# Side chains at the interface of a minibinder and a DUF6894 protein

The target is a DUF6894 domain-containing protein from Methylobacterium.

Target sequence: MARYRFHATNGYAFVLDAVGRDVRRPERLTRRAVEVAESVMEELDDQEDWSEWSVTVHDLSGRRVLVQPFVSRAGGASQAA

Starting binder: RMKDLAAEIEKIQAEKGGKGRLMFLLIFYRNGKPVKFDTDAVRRAFEKQFDRMLEALRKLAKSESVEVEMEDDNGKPVLVTMAFRFRQ

Predicted starting complex, target first:
């Protein structure tokens, strides 16, 4: 189990996670980051475009271990005309 | 230095909302327009002007939001809006 900080930003606005969250299994970091992104999108309801937002996950030493975009680029399959 | 800032933010969280999940929001402006910072630039700005940032956080403990002027990496003024938002 290790503690990680989950920050969110688009480069202009920053949501800082000063406390961090304990994560038992490293493979859950992505799921946690998605949960953080969903919470930010719910709270900052004055934002219209999330395409530039990412969650940056850092260990307690400050090393960035994961970057999780708010909007997945899997959407290329939606090109039905 | 982020650890010292984190400790102060935790203290304010306890004072304002108990167990509520507080989001600490920062937005940087120049001339009324948002300016782009990355996480490292934010960290450097806070470290350079740490005492000013701590003073602003103390004001934020008694307010919903605070605006403070600080300098970017080039010494140019930027306006920082700092706020806690409660998750519902």
């Amino acid at each position: 189990m290790a503690r990680y900080r989950f920050h969110a930003t688009n480069g202009y606005a920053f949501v800082l996670d000063a406390v961090g969250r304990d994560v038992r299994r490293p493979e859950r970091l992505t799921r946690r980051a998605v949960e953080v992104a969903e919470s930010v999108m719910e709270e900052l309801d004055d934002q219209e475009d999330w395409s530039e937002w990412s969650v940056t996950v850092h260990d307690l030493s400050g090393r960035r271990v994961l970057v999780q975009p708010f909007v997945s680029r899997a959407g290329g399959a939606s090109q039905a005309a | 230095r982020m650890k010292d800032l984190a400790a102060e933010i935790e203290k304010i969280q306890a004072e304002k909302g108990g167990k509520g999940r507080l989001m600490f929001l920062l937005i940087f402006y120049r001339n009324g327009k948002p300016v782009k910072f990355d996480t490292d630039a934010v960290r450097r700005a806070f470290e350079k002007q740490f005492d000013r940032m701590l003073e602003a956080l103390r004001k934020l403990a008694k307010s919903e939001s605070v605006e403070v002027e600080m300098e970017d990496d080039n010494g140019k003024p930027v306006l920082v809006t700092m706020a806690f938002r409660f998750r519902q």

All structures and changes in binding described here are computed, not measured in the lab.

## The second helix and the pairing strand

Round 1 changes R to L at position 43, in the binder's second helix, and predicted affinity rises. The arginine has no steady partner, whereas leucine rests against target H7. A compact nonpolar side chain probably suits the face of that ring better than a long, charged one. The binder's first helix also adjusts, bringing M2 against target R5 and A18. This variant becomes the parent, the best design so far, on which new mutations are made.

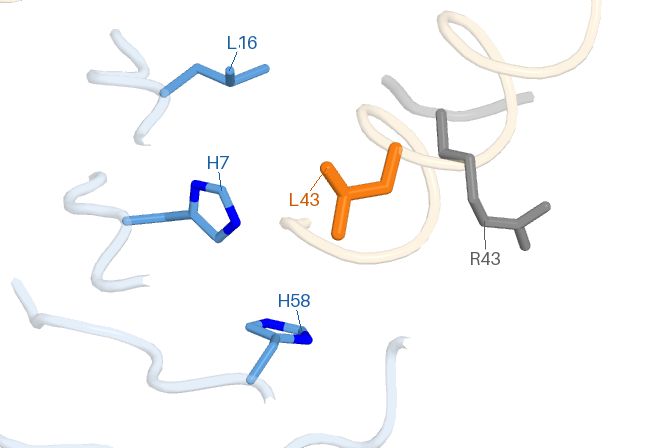
R to L at position 43 near target H7, L16 and H58, with the old side chain gray, the new one orange and target residues blue. These views use one predicted model apiece and draw its polar contacts as dashes; a bond that most other predictions lack is treated as absent in the text.

Round 2 combines M to Y at position 23 with V to M at position 42. Predicted affinity is about the same, so the parent stays. Tyrosine keeps methionine's contacts with target S39, V40 and E43 and adds V15, while binder position 42 still meets target F14. Both sites appear to accept a larger side chain.

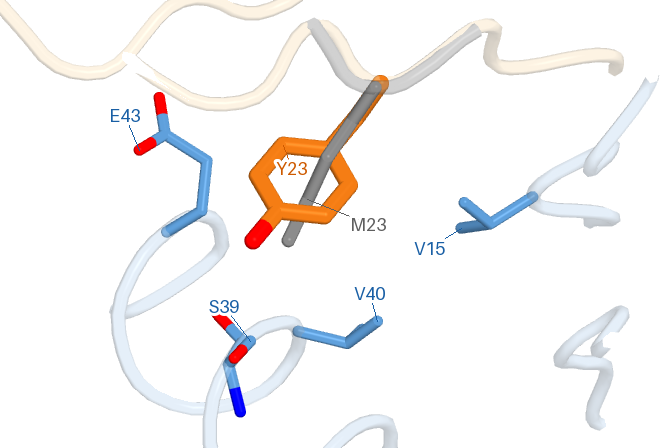
M to Y at position 23, with target V15, S39, V40 and E43.

In round 3, I to P at position 27 and R to H at position 87 are computed to be unfavorable. Position 27 shifts from target A13 to Y12, and histidine loses arginine's salt bridge to target E42. Proline may also distort the binder's first strand, which pairs with a target strand through backbone hydrogen bonds. Either mutation could be responsible, and neither is kept.

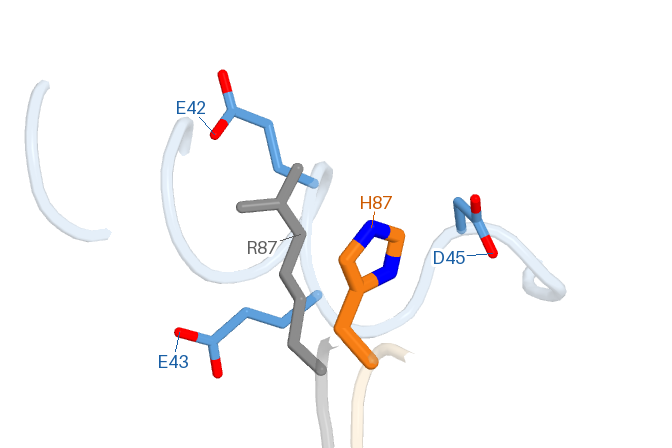
R to H at position 87 near target E42, E43 and D45, with the old binder laid onto the new pose.

Round 4 makes L to A at position 25 and V to L at position 35, and the variant ranks lower than the parent. Binder L25 reaches target L44, but alanine only grazes target F14 and V15. Position 35 stays at the fringe of the interface with either residue. The lost nonpolar reach at position 25 is the likelier cause, although it is not tested alone.

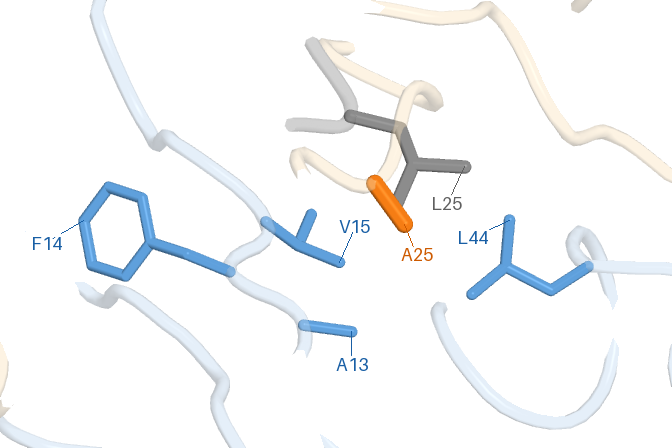
L to A at position 25, with target A13, F14, V15 and L44.

With M to K at position 2 and F to E at position 24 in round 5, predicted affinity falls sharply. In the parent, both side chains lie against target L16, and binder F24 also forms a backbone hydrogen bond with it. The variant cannot be placed reliably, so its contacts are unknown. Surrounding a leucine with charged groups plausibly costs them water without offering a polar partner.

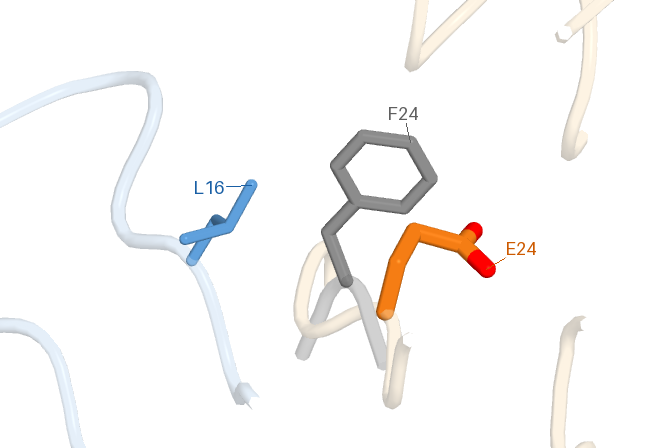
F to E at position 24, beside target L16.

## The target helix and the edges of the interface

Round 6 introduces R to I at position 85 and R to I at position 87. The variant ranks about level with the parent, which is retained. Position 85 moves from target E43 and L44 to V15. Position 87 exchanges its salt bridge for contact with target S39, V40 and E43, the same helix patch that binder M23 now leaves. These gains and losses may cancel.

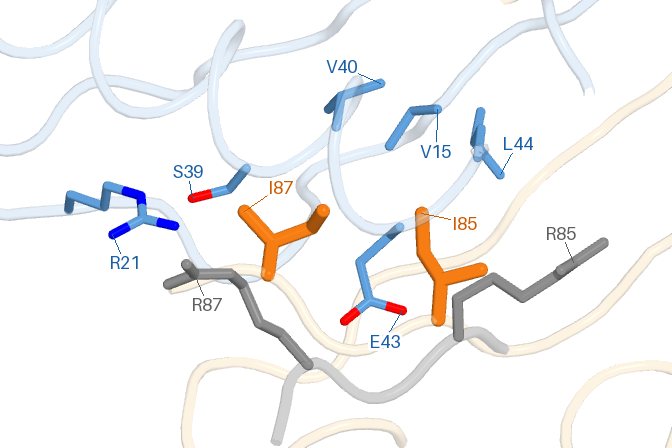
R to I at positions 85 and 87 near target V15, S39, V40, E43 and L44, with the old binder laid onto the new pose.

Round 7 pairs V to Y at position 35 with K to T at position 36, and predicted affinity is lower. Tyrosine, like valine, only skims the target loop at G11 and Y12. Binder K36 lies along both residues, whereas threonine reaches only G11. Lysine's long carbon chain may be useful cover for the aromatic ring, though a cost from the added tyrosine cannot be excluded.

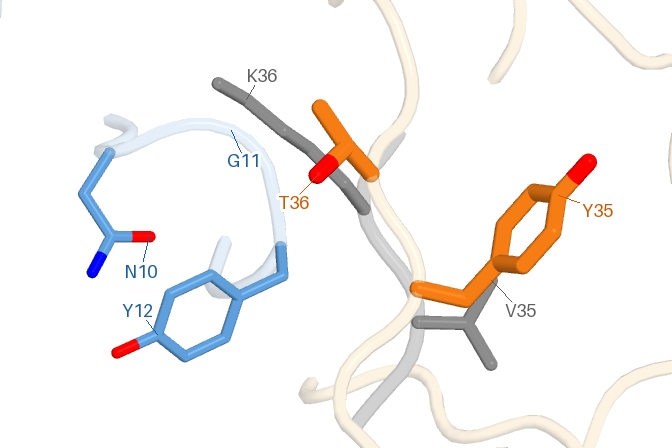
V to Y at position 35 and K to T at position 36, with target N10, G11 and Y12.

I to V at position 27, in round 8, leaves predicted affinity essentially unchanged. Both residues touch target A13, and no other contact changes. Isoleucine's extra carbon seems to contribute little here, and the parent stays.

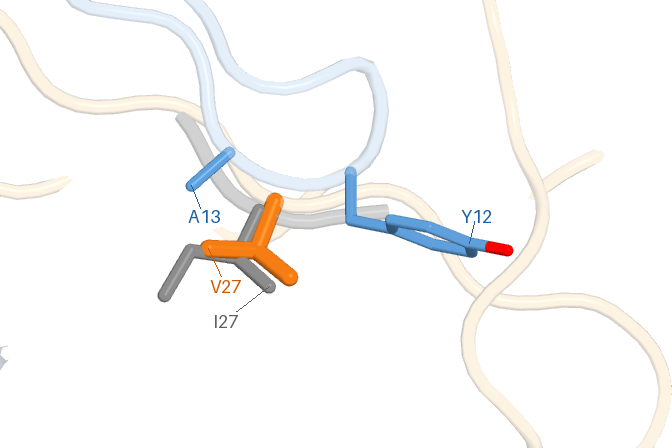
I to V at position 27, with target Y12 and A13.

Round 9 tries K to W at position 3 and L to I at position 5. The pair is computed to be neutral and is not carried forward. Tryptophan only brushes target R5, as lysine does, and isoleucine preserves the contact with target A18. A large ring presumably offers little where it hardly reaches the target.

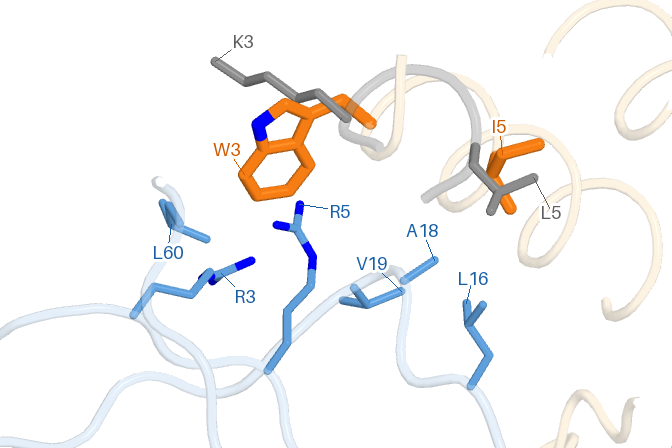
K to W at position 3 and L to I at position 5, near target R3, R5, L16 and A18.

## The target sheet and the neighboring helix

Round 10 changes D to R at position 40 and V to S at position 42, and the variant ranks far lower. In the parent, binder D40 forms a salt bridge with target R64, and binder V42 sits against target F14. No dependable arrangement emerges for the variant. Arginine could repel the former salt-bridge partner, and serine is a poor match for a phenyl ring, but the two effects cannot be separated.

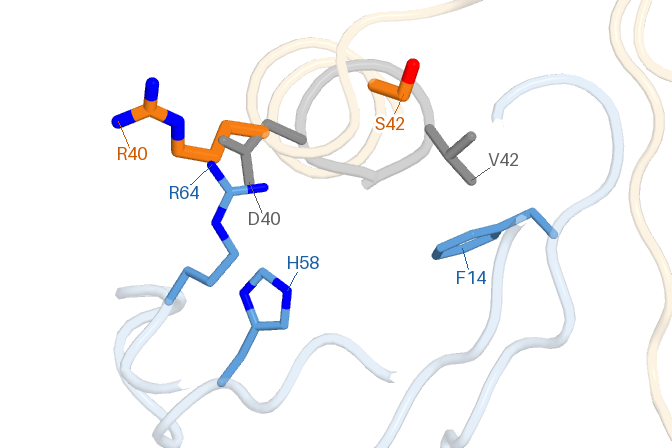
D to R at position 40 and V to S at position 42, with target F14, H58 and R64.

Round 11 brings I to R at position 27 and R to L at position 87. Predicted affinity is higher, and this variant becomes the parent. Arginine keeps the contact with target A13, while leucine gives up the salt bridge to target E42 and settles against S39 and E43. Binder M23 gains target L16 and D17, although the first helix loses some contacts. Nonpolar cover on the target helix may help, but isoleucine at position 87 brings no net gain in round 6, so the credit belongs to the pair.

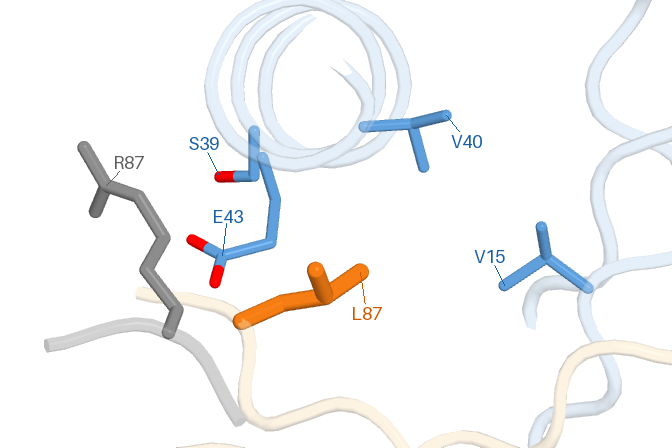
R to L at position 87 near target V15, S39, V40 and E43, with the old binder laid onto the new pose.

In round 12, M to S at position 23 and V to M at position 35 rank about the same as the new parent and are set aside. Serine retains only a trace of methionine's contact with target V15, L16 and D17, and position 35 remains marginal. Binder M23 thus appears dispensable here: a residue can touch the target without contributing much.

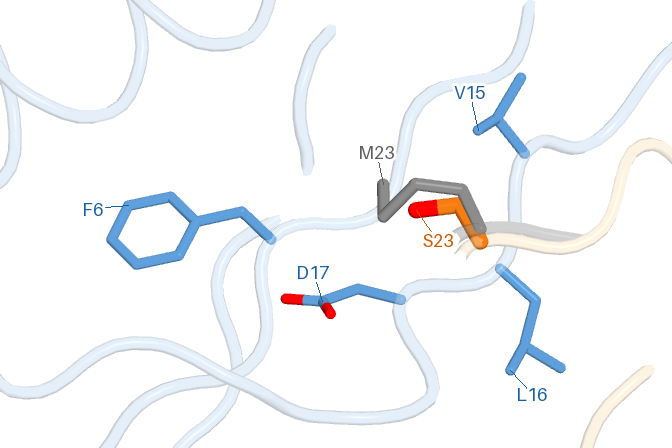
M to S at position 23, with target F6, V15, L16 and D17.

## The nonpolar patch around target L16, A18 and V19

Round 13 combines I to L at position 9 with V to M at position 35, and predicted affinity holds steady. Leucine touches target V19 as well as A18, while methionine stays at the edge of target G11 and Y12. The added contact brings no evident benefit, and the parent is unchanged.

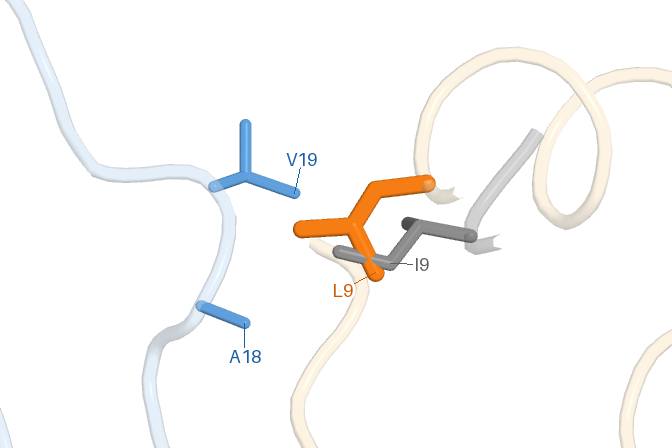
I to L at position 9, with target A18 and V19.

Round 14 makes F to I at position 24 and F to I at position 46. Predicted affinity rises sharply, and both mutations pass into the parent. Position 24 keeps its backbone hydrogen bond to target L16, while its side chain moves from target A18 onto L16. Position 46, previously without a steady partner, now meets that leucine too, and binder M2 regains target R5, L16 and A18. The smaller, branched side chains may let the binder close more snugly around target L16, though their separate contributions are unknown.

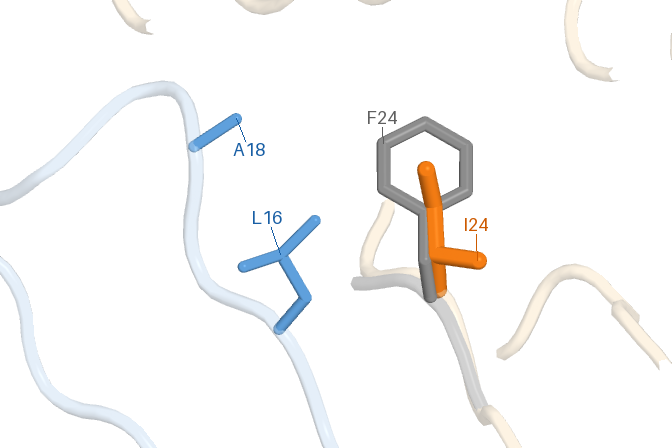
F to I at position 24, with target L16 and A18.

I to W at position 9, in round 15, is computed to be unfavorable. Isoleucine touches target V19 in this parent, while tryptophan spreads over L16, A18 and V19. However, binder M2 and I24 both lose their side-chain contact with target L16, and binder E10 loses target V19. The bulky ring seems to gain its contacts by displacing neighbors that fit better.

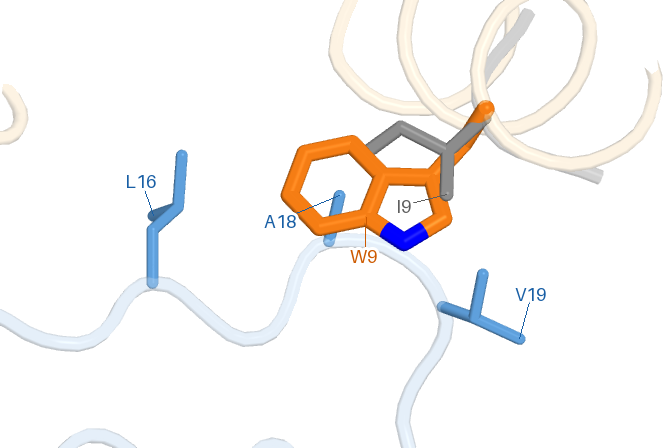
I to W at position 9, with target L16, A18 and V19.

## The binder's strands and the helices beside them

Round 16 introduces L to P at position 25 and F to Y at position 86. Predicted affinity is far lower. Proline still reaches target L44 and position 86 still only grazes target E43, while binder F28 loses target Y12 and binder R85 loses target E43. These modest changes hardly explain so large a drop. One possibility is strain from a proline between binder I24 and L26, whose backbones pair with the target strand.

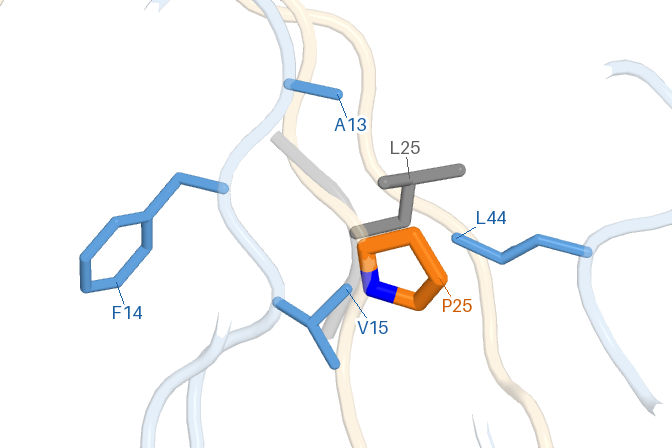
L to P at position 25, with target A13, F14, V15 and L44.

With T to V at position 39 and L to P at position 87, the round 17 variant ranks lower. Valine preserves threonine's contacts with target F14 and T56. Proline keeps target E43 but leaves S39 and V40 to binder M23, and binder I24 loses its side-chain contact with target L16. Reduced reach at position 87 is a plausible cause, although removing the threonine hydroxyl may matter too.

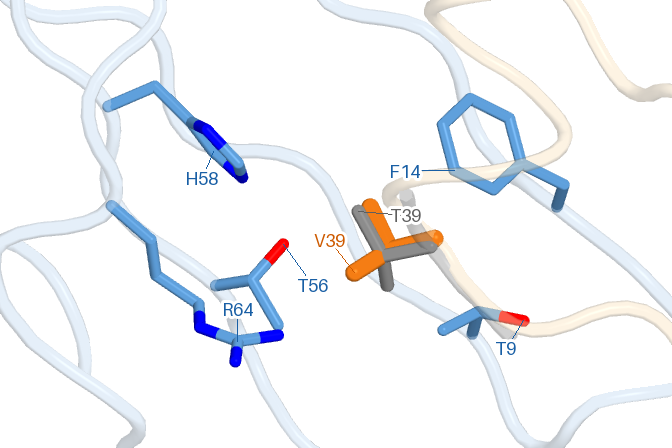
T to V at position 39, with target T9, F14, T56, H58 and R64.

Round 18 changes M to L at position 2 and I to V at position 9. Predicted affinity scarcely moves, and the parent stays. Leucine keeps target R5 but lets go of L16 and A18, while valine still meets target V19. Methionine's wider reach therefore appears unnecessary in this parent.

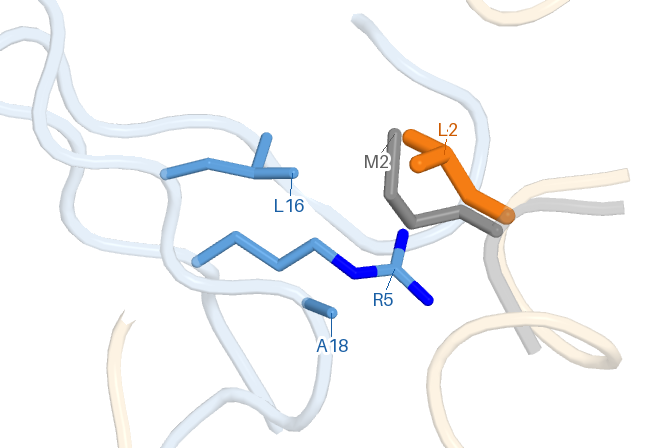
M to L at position 2, with target R5, L16 and A18.

Round 19 pairs I to V at position 9 with M to F at position 53. The combination is computed to be favorable and is kept. Valine touches target A18 and V19. In the third helix, binder M53 has no steady target contact, but phenylalanine reaches target L16 as binder M2 withdraws from it. Since the same valine is part of a neutral pair in round 18, the ring is the likelier contributor, although it is never tested alone.

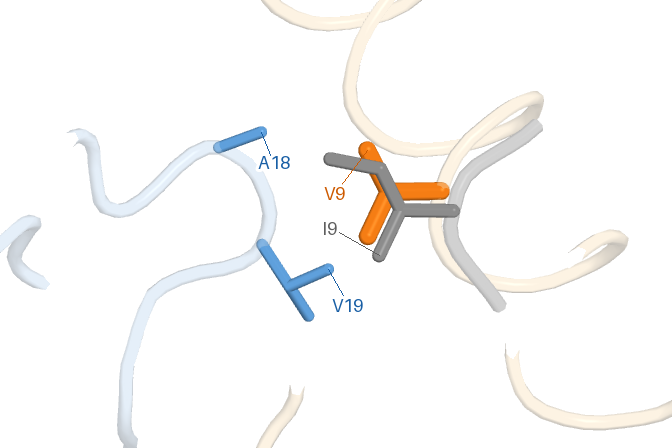
I to V at position 9, with target A18 and V19.

## The interface as a whole

The round 19 variant is the best design overall and ranks far higher than the start. It carries V9, I24, R27, L43, I46, F53 and L87.

Final binder: RMKDLAAEVEKIQAEKGGKGRLMILLRFYRNGKPVKFDTDAVLRAIEKQFDRFLEALRKLAKSESVEVEMEDDNGKPVLVTMAFRFLQ

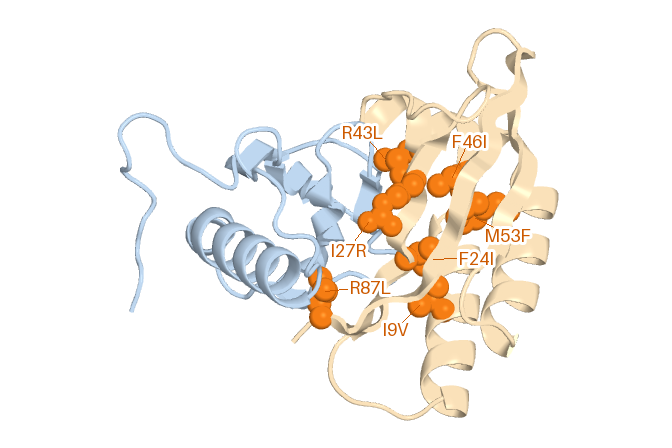
The final complex, with the target pale blue, the binder pale orange and side chains that differ from the start as orange spheres.

The predictions favor a binder that pairs with the target's exposed strand, with backbone hydrogen bonds from binder positions 24, 26 and 37 to target L16, F14 and G11, respectively. Around target L16, they favor closely fitting nonpolar side chains: isoleucine at binder positions 24 and 46 together, and phenylalanine at 53, although I46 shows no steady target contact in the final complex. Binder position 9 suits a modest aliphatic residue facing target A18 and V19.

On the binder's second helix, the favored designs have leucine at 43 against target H7, a nonpolar residue at 42 against target F14, and aspartate at 40 opposite target R64. They also keep binder L25 and K36, and place binder L87 on the target helix together with binder R27, which forms a salt bridge to target D46 in the final complex. Binder positions 3 and 23 appear more permissive.

The predictions disfavor tryptophan at binder position 9. On the less certain evidence of paired mutations, they also argue against proline in the binder's strands, charges beside target L16, a positive residue facing target R64, and small replacements at binder positions 25, 36 and 42.